The target is a pyridoxamine 5'-phosphate oxidase family protein from Hyphomicrobiales: MIVRTLSTLECTTVLTMNRLAHLACSQGGQPYIVTINYAYADSHLYAFSLLGKKIEWLRANPLVCVQIHEPAQGRGWRSVVVDGHYEELSNRVGYEAAERHACLLLSRHFDWWEPGGLKPDMPPISDHSPPHVFYRILVEQVSGREARE

The starting minibinder is: DNMYRFKISVGDYKFYVFAVIEHEDDDDDDDDKVILNSLMLALKTLDDGEERWLGIFPFQEEILEDEFSEERVLELIEKVAEEIAEELDKEQ

Modelled complex:
Amino acid sequence: MIVRTLSTLECTTVLTMNRLAHLACSQGGQPYIVTINYAYADSHLYAFSLLGKKIEWLRANPLVCVQIHEPAQGRGWRSVVVDGHYEELSNRVGYEAAERHACLLLSRHFDWWEPGGLKPDMPPISDHSPPHVFYRILVEQVSGREARE
Amino acid sequence: DNMYRFKISVGDYKFYVFAVIEHEDDDDDDDDKVILNSLMLALKTLDDGEERWLGIFPFQEEILEDEFSEERVLELIEKVAEEIAEELDKEQ
Repeated sequence: MIVRTLSTLECTTVLTMNRLAHLACSQGGQPYIVTINYAYADSHLYAFSLLGKKIEWLRANPLVCVQIHEPAQGRGWRSVVVDGHYEELSNRVGYEAAERHACLLLSRHFDWWEPGGLKPDMPPISDHSPPHVFYRILVEQVSGREARE
Repeated sequence: DNMYRFKISVGDYKFYVFAVIEHEDDDDDDDDKVILNSLMLALKTLDDGEERWLGIFPFQEEILEDEFSEERVLELIEKVAEEIAEELDKEQ
């Protein structure tokens, strides 16, 4: 097994070619990790979520770490880690175009149609809150490694 | 150029739908098309009145430019919601 560091271009390729990521957020030093579906464009990971623990924590602390794992032949793999920050797009003045872009990117069909493809948390439902949010993560730093046999 | 937003009810299911329109021009054919890019968020009302979120269903549809209207978009979305509700009923 030979392990090497990925170039920035190789990291960006991994971000572009994948749709599942592990999002790490934190509150008060406590980490919380969930799987998300995303679409990558222009140094951002675009995503959609129901309201719940993840969004509450992201609103309180927008600093995130995101990991993408790409399996390869045999025991091979690529792994990309993103340091970034959360930016909410729904119900914000001046973010209407970014929200539309998120919807467009996430809805584009290239090989995914699946019931429950995004499995939201069970959020509290409130008469005065939207049940959902489009968001993005600005990619501030990216690093990656590859393992080949 | 705004995102369309619909709420659709089918039996005990509700769908929140977010849809964005892309116009295809620059084709030499007279068959100019509009692409409807949608995310459909589904929930179900349980017997005790609690609501359970089921998932998000992306889909795309093509509409001929000369058939495009908000009414036609809503008709397509309602049809897709009925199909998804039927599939969800099979899975219990």

The binder lays its sheet against the target's helical Glu99 to Arg108, strand residues Phe48, Leu50, His132 and Phe134, and a loop carrying Trp112. All structures and outcomes here are computed, not measured. Mutations are always in the binder, and the residues they contact are the target's.

Design 1. Leu43 in strand 3 and Glu87 in the helix have no steady partner, and Leu54 in strand 4 grazes Gly116. What do L43F, L54Q and E87F do?

Result: The design is expected to be a stronger binder and becomes the current lead. Phe43 reaches Leu50 and Pro130, Phe87 meets Trp112, and Gln54 makes no lasting contact. The added hydrophobic packing probably helps.

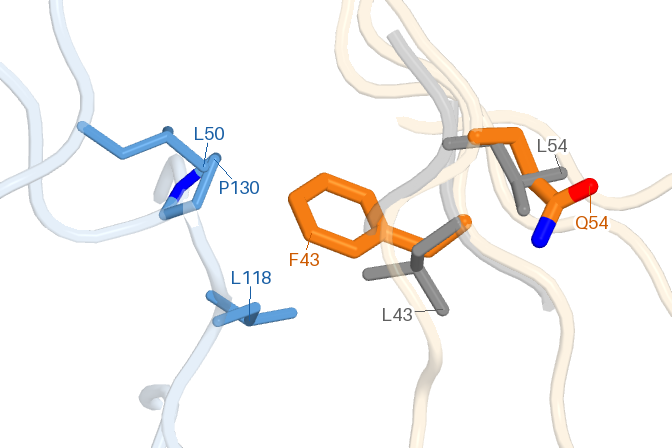
L43F and L54Q near Leu50, Leu118 and Pro130, with old side chains gray, new ones orange and target residues blue. Dashes in these pictures mark polar contacts in a single prediction; only those that persist from model to model count as bonds in the text.

Design 2. Phe18 in strand 2 touches Phe48, His132 and Phe134. In strand 4, Phe57 touches Trp112, and Pro58 touches Ser107, Phe110 and Trp112. How do F18L, F57W and P58W fare?

Result: They underperform badly in silico, with no reliable placement on the target. Two tryptophans may crowd the loop while leucine underfills the aromatic patch.

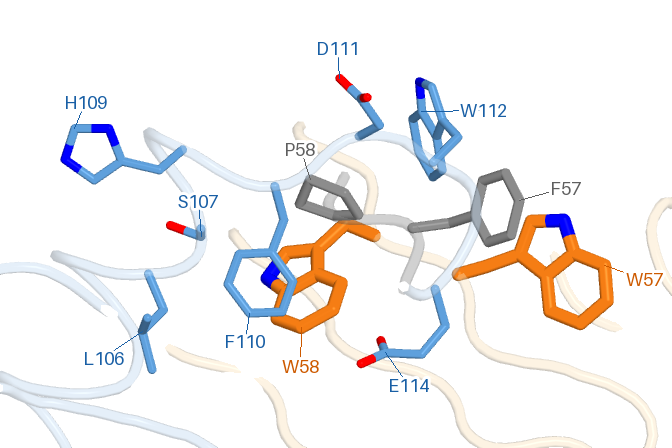
P58W and F57W near target Ser107, Phe110 and Trp112.

Design 3. Arg5 in strand 1 forms a salt bridge with Glu99, Leu41 in strand 3 contacts Phe48, and Gln60 in strand 4 contacts Arg108. What follows from R5Q, L41P and Q60S?

Result: The predicted effect is strongly negative, and the binding geometry is uncertain. Glutamine removes a charge, and proline, lacking a backbone NH, may disrupt the strand.

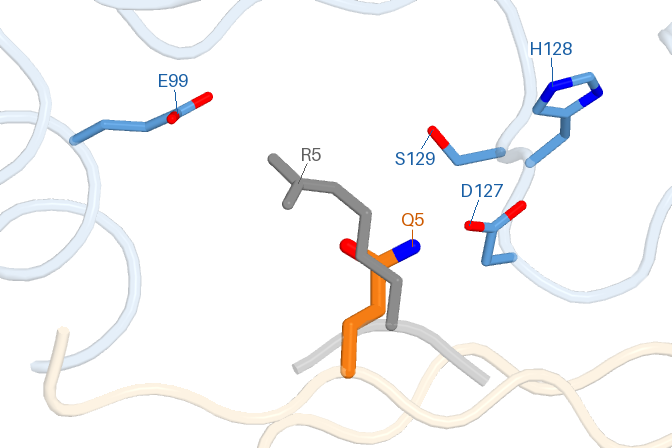
R5Q near target Glu99 and His128.

Design 4. Phe43 rests on Leu50 and Pro130, and Pro58 on Ser107, Phe110 and Trp112. What about F43A with P58L?

Result: This is a far poorer predicted binder, without a dependable pose. Either ring could be missed.

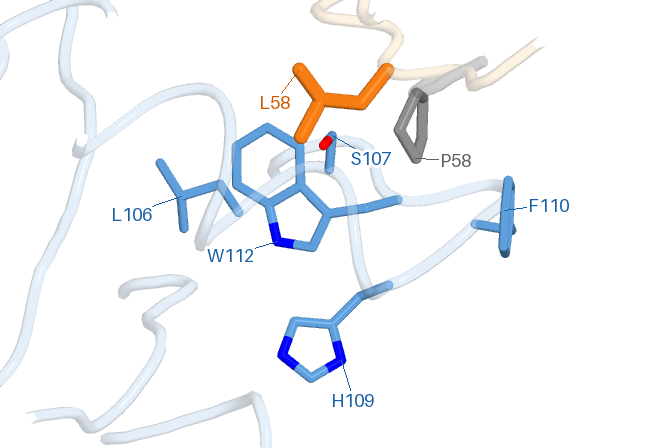
P58L near target Ser107, Phe110 and Trp112.

Design 5. Tyr16 in strand 2 touches Ser129 and Pro130, Trp53 in strand 4 touches Leu50 and Gly116, and Phe57 touches Trp112. How do Y16M, W53Y and F57A compare?

Result: Predicted binding is about unchanged, and the lead stays. Met16 brushes His132, Tyr53 finds Leu118 and Met122, and Ala57 still reaches Trp112, suggesting that position 57 needs little bulk.

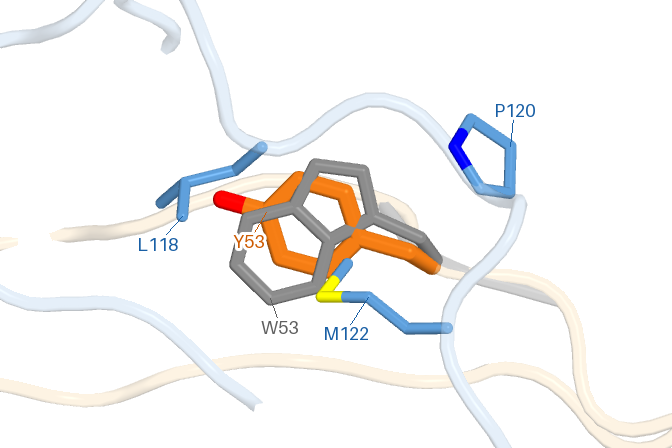
W53Y near target Leu118, Pro120 and Met122.

Design 6. Arg5 pairs with Glu99, and Phe87 lies against Trp112. What happens with R5M and F87Y?

Result: The design is expected to be a weaker binder. Met5 has no stable partner, and Tyr87 moves to Pro115. The lost salt bridge is a plausible cause, though Tyr87 may contribute.

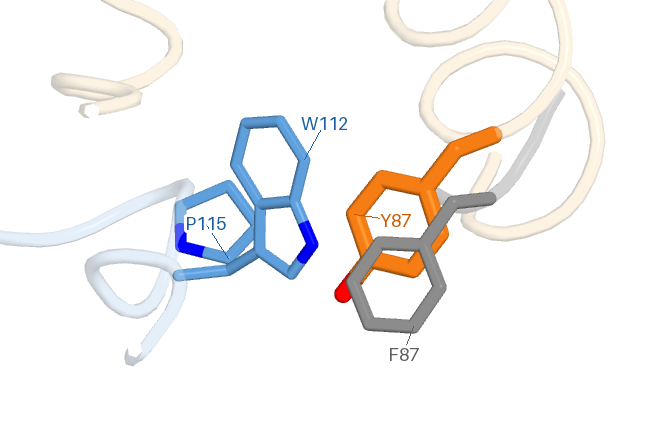
F87Y near target Trp112 and Pro115.

Design 7. Met3, in a loop, contacts Glu99, Cys103 and Phe134. Glu22 in strand 2 touches Leu104 and pairs with Arg108. What do M3W and E22M bring?

Result: The pair underperforms by a wide margin in silico. Trp3 adds Arg100 but loses Phe134, Met22 keeps only Leu104, and binder Phe18 leaves Phe48. Extra bulk and lost charge could both matter.

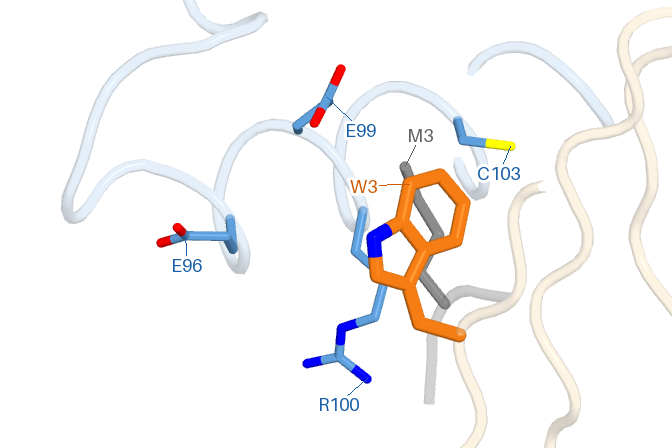
M3W near target Glu99, Arg100 and Cys103.

Design 8. Asp1, at the binder's tip, has no regular contact, while Leu41 touches Phe48. How do D1S and L41F perform?

Result: The predicted effect is negative. Ser1 skims Arg100 and Phe41 still meets Phe48, so the contacts offer little explanation.

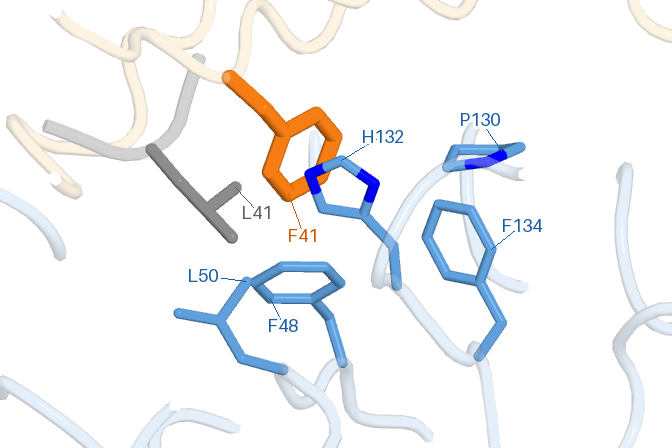
L41F near target Phe48, Leu50 and His132.

Design 9. Glu22 pairs with Arg108, and Leu39 in strand 3 nestles among Cys103, Leu106, Ser107 and Phe134. What comes of E22Q and L39F?

Result: A much weaker binder is expected. Gln22 trades the salt bridge for a hydrogen bond. Phe39 gains Phe48 and Phe110 but loses Phe134, as does binder Phe18, so the ring may push its neighbors out of place.

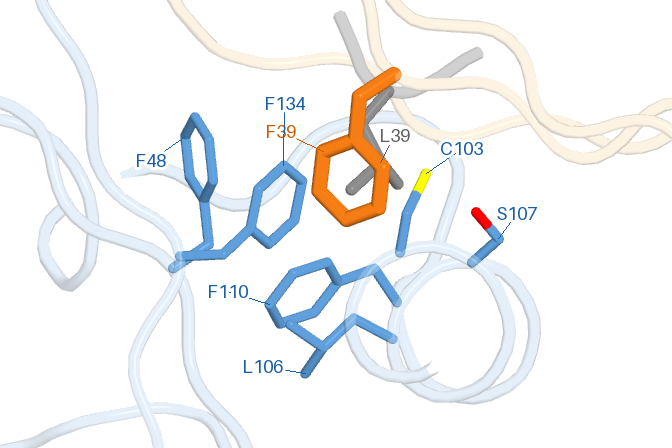
L39F near target Phe48, Cys103, Leu106 and Phe134.

Design 10. In strand 3, Ser38 grazes Ser107 and Leu41 touches Phe48. What do S38G and L41S do?

Result: The design outperforms the current lead in silico and replaces it. Ser41 hydrogen-bonds to His132, Gly38 makes only light contact, and binder Tyr16 and Leu39 gain His132 and Phe48 respectively. A small polar residue seems to suit the histidine better than leucine or phenylalanine, although Gly38 may share the credit.

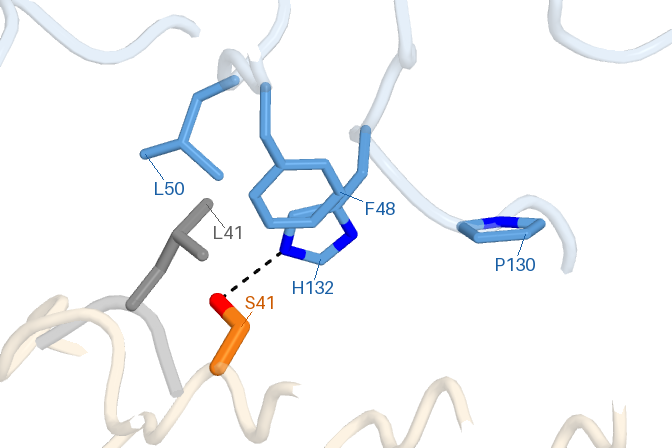
L41S near target Phe48 and His132.

Design 11. Trp53 contacts Leu50, Pro120 and Met122, and Pro58 contacts Ser107, Phe110 and Trp112. How do W53F and P58S fare?

Result: They give a poorer predicted binder. Phe53 keeps the same partners, but Ser58 only brushes Trp112, making the loss of proline the likelier cause. Binder Met3 also slips off Cys103 and Phe134.

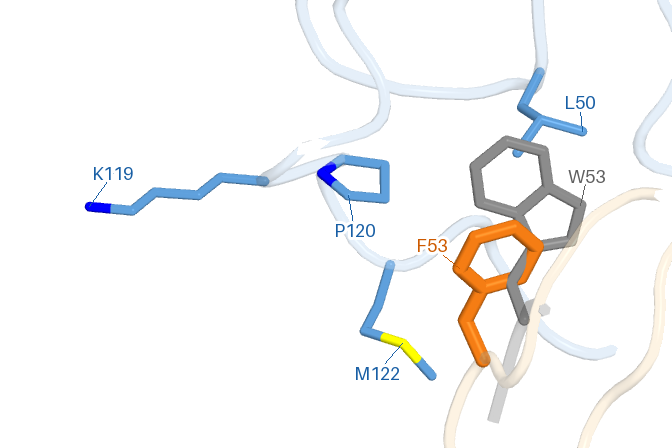
W53F near target Leu50, Pro120 and Met122.

Design 12. Met3 lies on Glu99, Cys103 and Phe134, Glu22 pairs with Arg108, and Pro58 sits by Phe110. What about M3Q, E22H and P58R?

Result: The predicted effect is heavily negative, and no trustworthy complex emerges. Hydrophobic packing and a negative charge go together, and the new arginine may repel target Arg108.

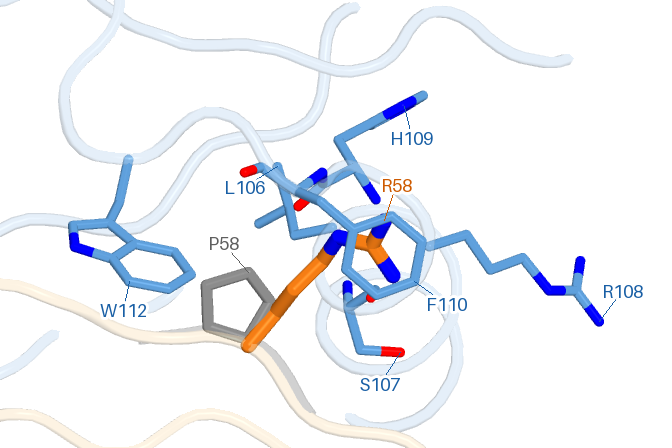
P58R near target Ser107, Arg108 and Phe110.

Design 13. Phe57 touches Trp112, while Gln60 skims Ser107, Arg108 and Phe110. What follows from F57L and Q60D?

Result: The design performs about equally in silico and is not kept. Leu57 retains Trp112, Asp60 has no steady partner, and binder Lys7 gains a salt bridge to Asp127. Position 57 again appears to tolerate a smaller residue.

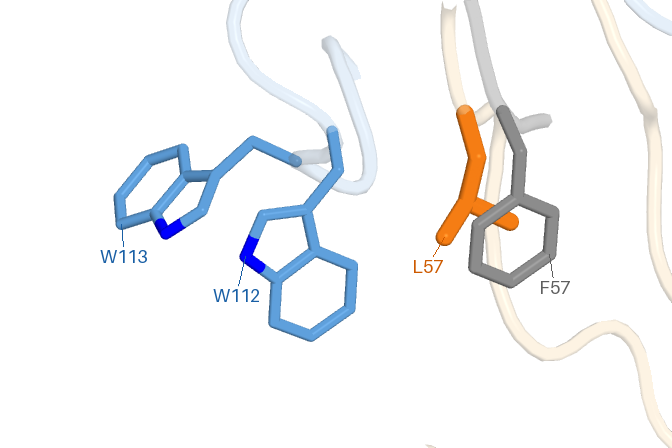
F57L near target Trp112 and Trp113.

Design 14. Asp1 now makes a backbone hydrogen bond to Arg100, and Leu39 touches Phe48, Leu106, Ser107 and Phe134. How do D1W and L39Y compare?

Result: This is expected to be a far weaker binder, and its placement is unresolved. Like phenylalanine, tyrosine may be too large at 39.

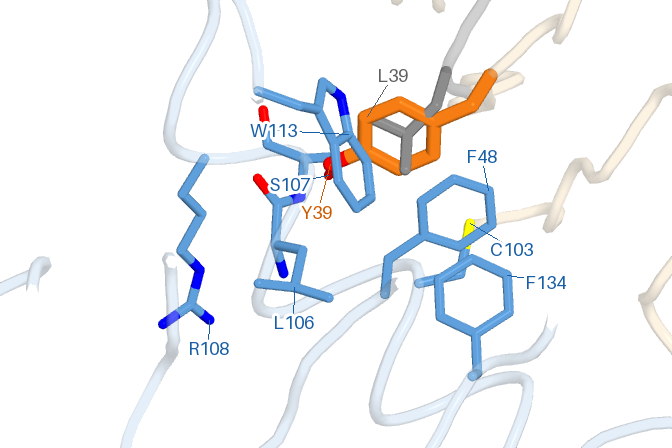
L39Y near target Phe48, Leu106 and Phe134.

Design 15. Gln54 has no consistent partner, and Gln60 lightly touches Ser107, Arg108 and Phe110. What happens with Q54W and Q60W?

Result: The design underperforms severely in silico, with no convincing pose. Lightly engaged positions may still lack room for tryptophan.

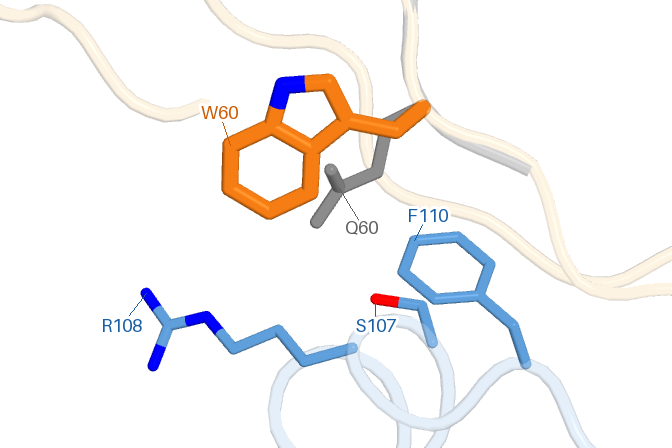
Q60W near target Ser107, Arg108 and Phe110.

Design 16. Asp1 bonds to Arg100, Tyr16 touches Pro130, Pro131 and His132, and Trp53 touches Leu50, Pro120 and Met122. What do D1N, Y16F and W53Y bring?

Result: The predicted effect is negative, and the binder shifts. Asn1 loses Arg100, Phe16 trades His132 for Ile125, and Tyr53 trades Pro120 for Lys119. Binder Met3 and Phe18 lose central contacts, which may explain the decline.

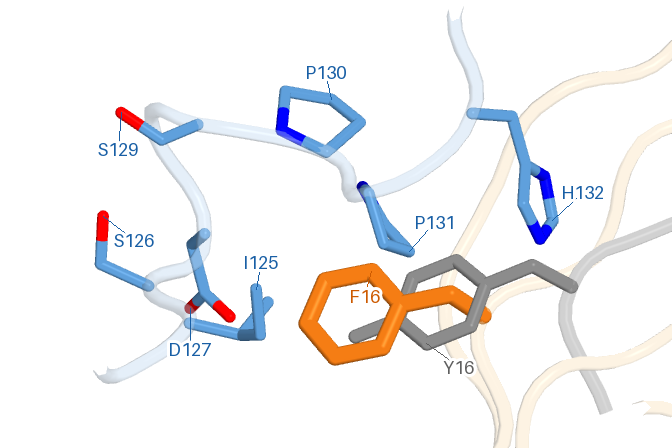
Y16F near target Ile125, Pro130 and His132.

Design 17. Val20 in strand 2 rests on Arg100 and Cys103, and Ile56 in strand 4 on Phe48. How do V20S and I56Y perform?

Result: They make a much poorer predicted binder that cannot be reliably positioned. Serine gives up hydrophobic surface, and tyrosine may crowd target Phe48.

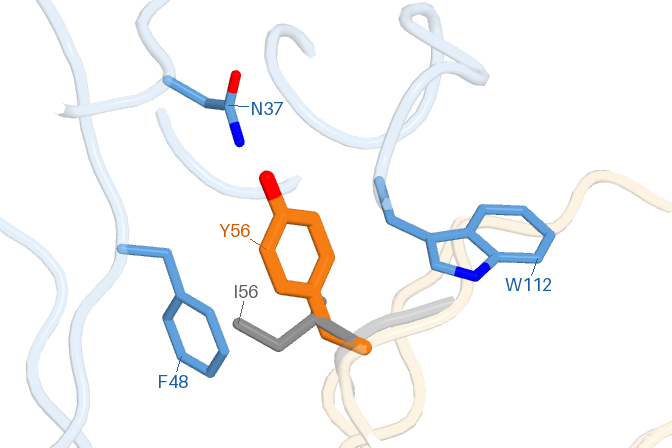
I56Y near target Phe48 and Trp112.

Design 18. Met3 contacts Glu99, Cys103 and Phe134, and Ile56 contacts Phe48. What comes of M3L and I56L?

Result: The design is a better predicted binder and becomes the current lead. Leu3 keeps methionine's partners and adds Arg100, Leu56 stays on Phe48, and binder Leu39 regains Cys103 while leaving Phe48. Either leucine may refine the fit without adding bulk.

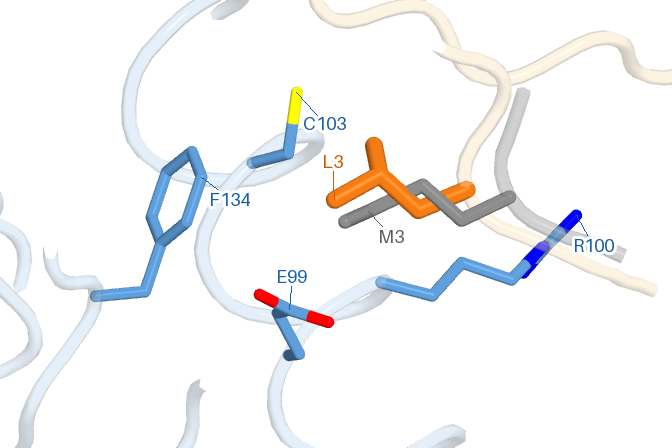
M3L near target Glu99, Arg100, Cys103 and Phe134.

The best design overall carries L43F, L54Q, E87F, S38G, L41S, M3L and I56L. It is expected to be a far stronger binder than the start, and its interface is modelled with confidence: DNLYRFKISVGDYKFYVFAVIEHEDDDDDDDDKVILNGLMSAFKTLDDGEERWQGLFPFQEEILEDEFSEERVLELIEKVAEEIAEFLDKEQ

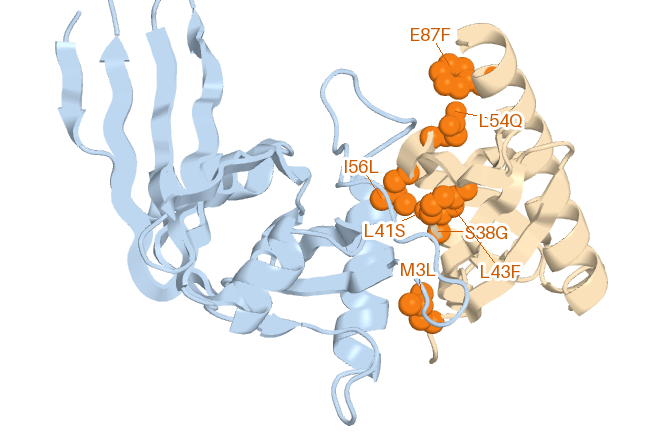
The final complex, with the target pale blue, the binder pale orange and mutated side chains as orange spheres.

Since mutations came in groups, each position's role is an inference. The predictions favor medium aliphatic residues, with binder Leu3, Val20 and Leu39 around target Cys103 and Leu56 on target Phe48. Binder Phe18 covers the target's Phe48, His132 and Phe134, small polar Ser41 bonds to His132, and Trp53 lies between Leu50 and the Pro120 loop. Binder Phe43 and Phe87 lack steady contacts in the final model, so their roles are less certain.

The predictions also favor keeping binder Pro58 against target Ser107 and Phe110, Arg5 opposite Glu99, and Glu22 on Leu104, although its salt bridge to Arg108 is absent from the final model. Every design replacing one of these three does worse in silico. Position 57 tolerates smaller side chains, while the predictions argue against aromatics at 3, 39, 41 and 56, proline at 41, and tryptophan at 54, 57 and 60.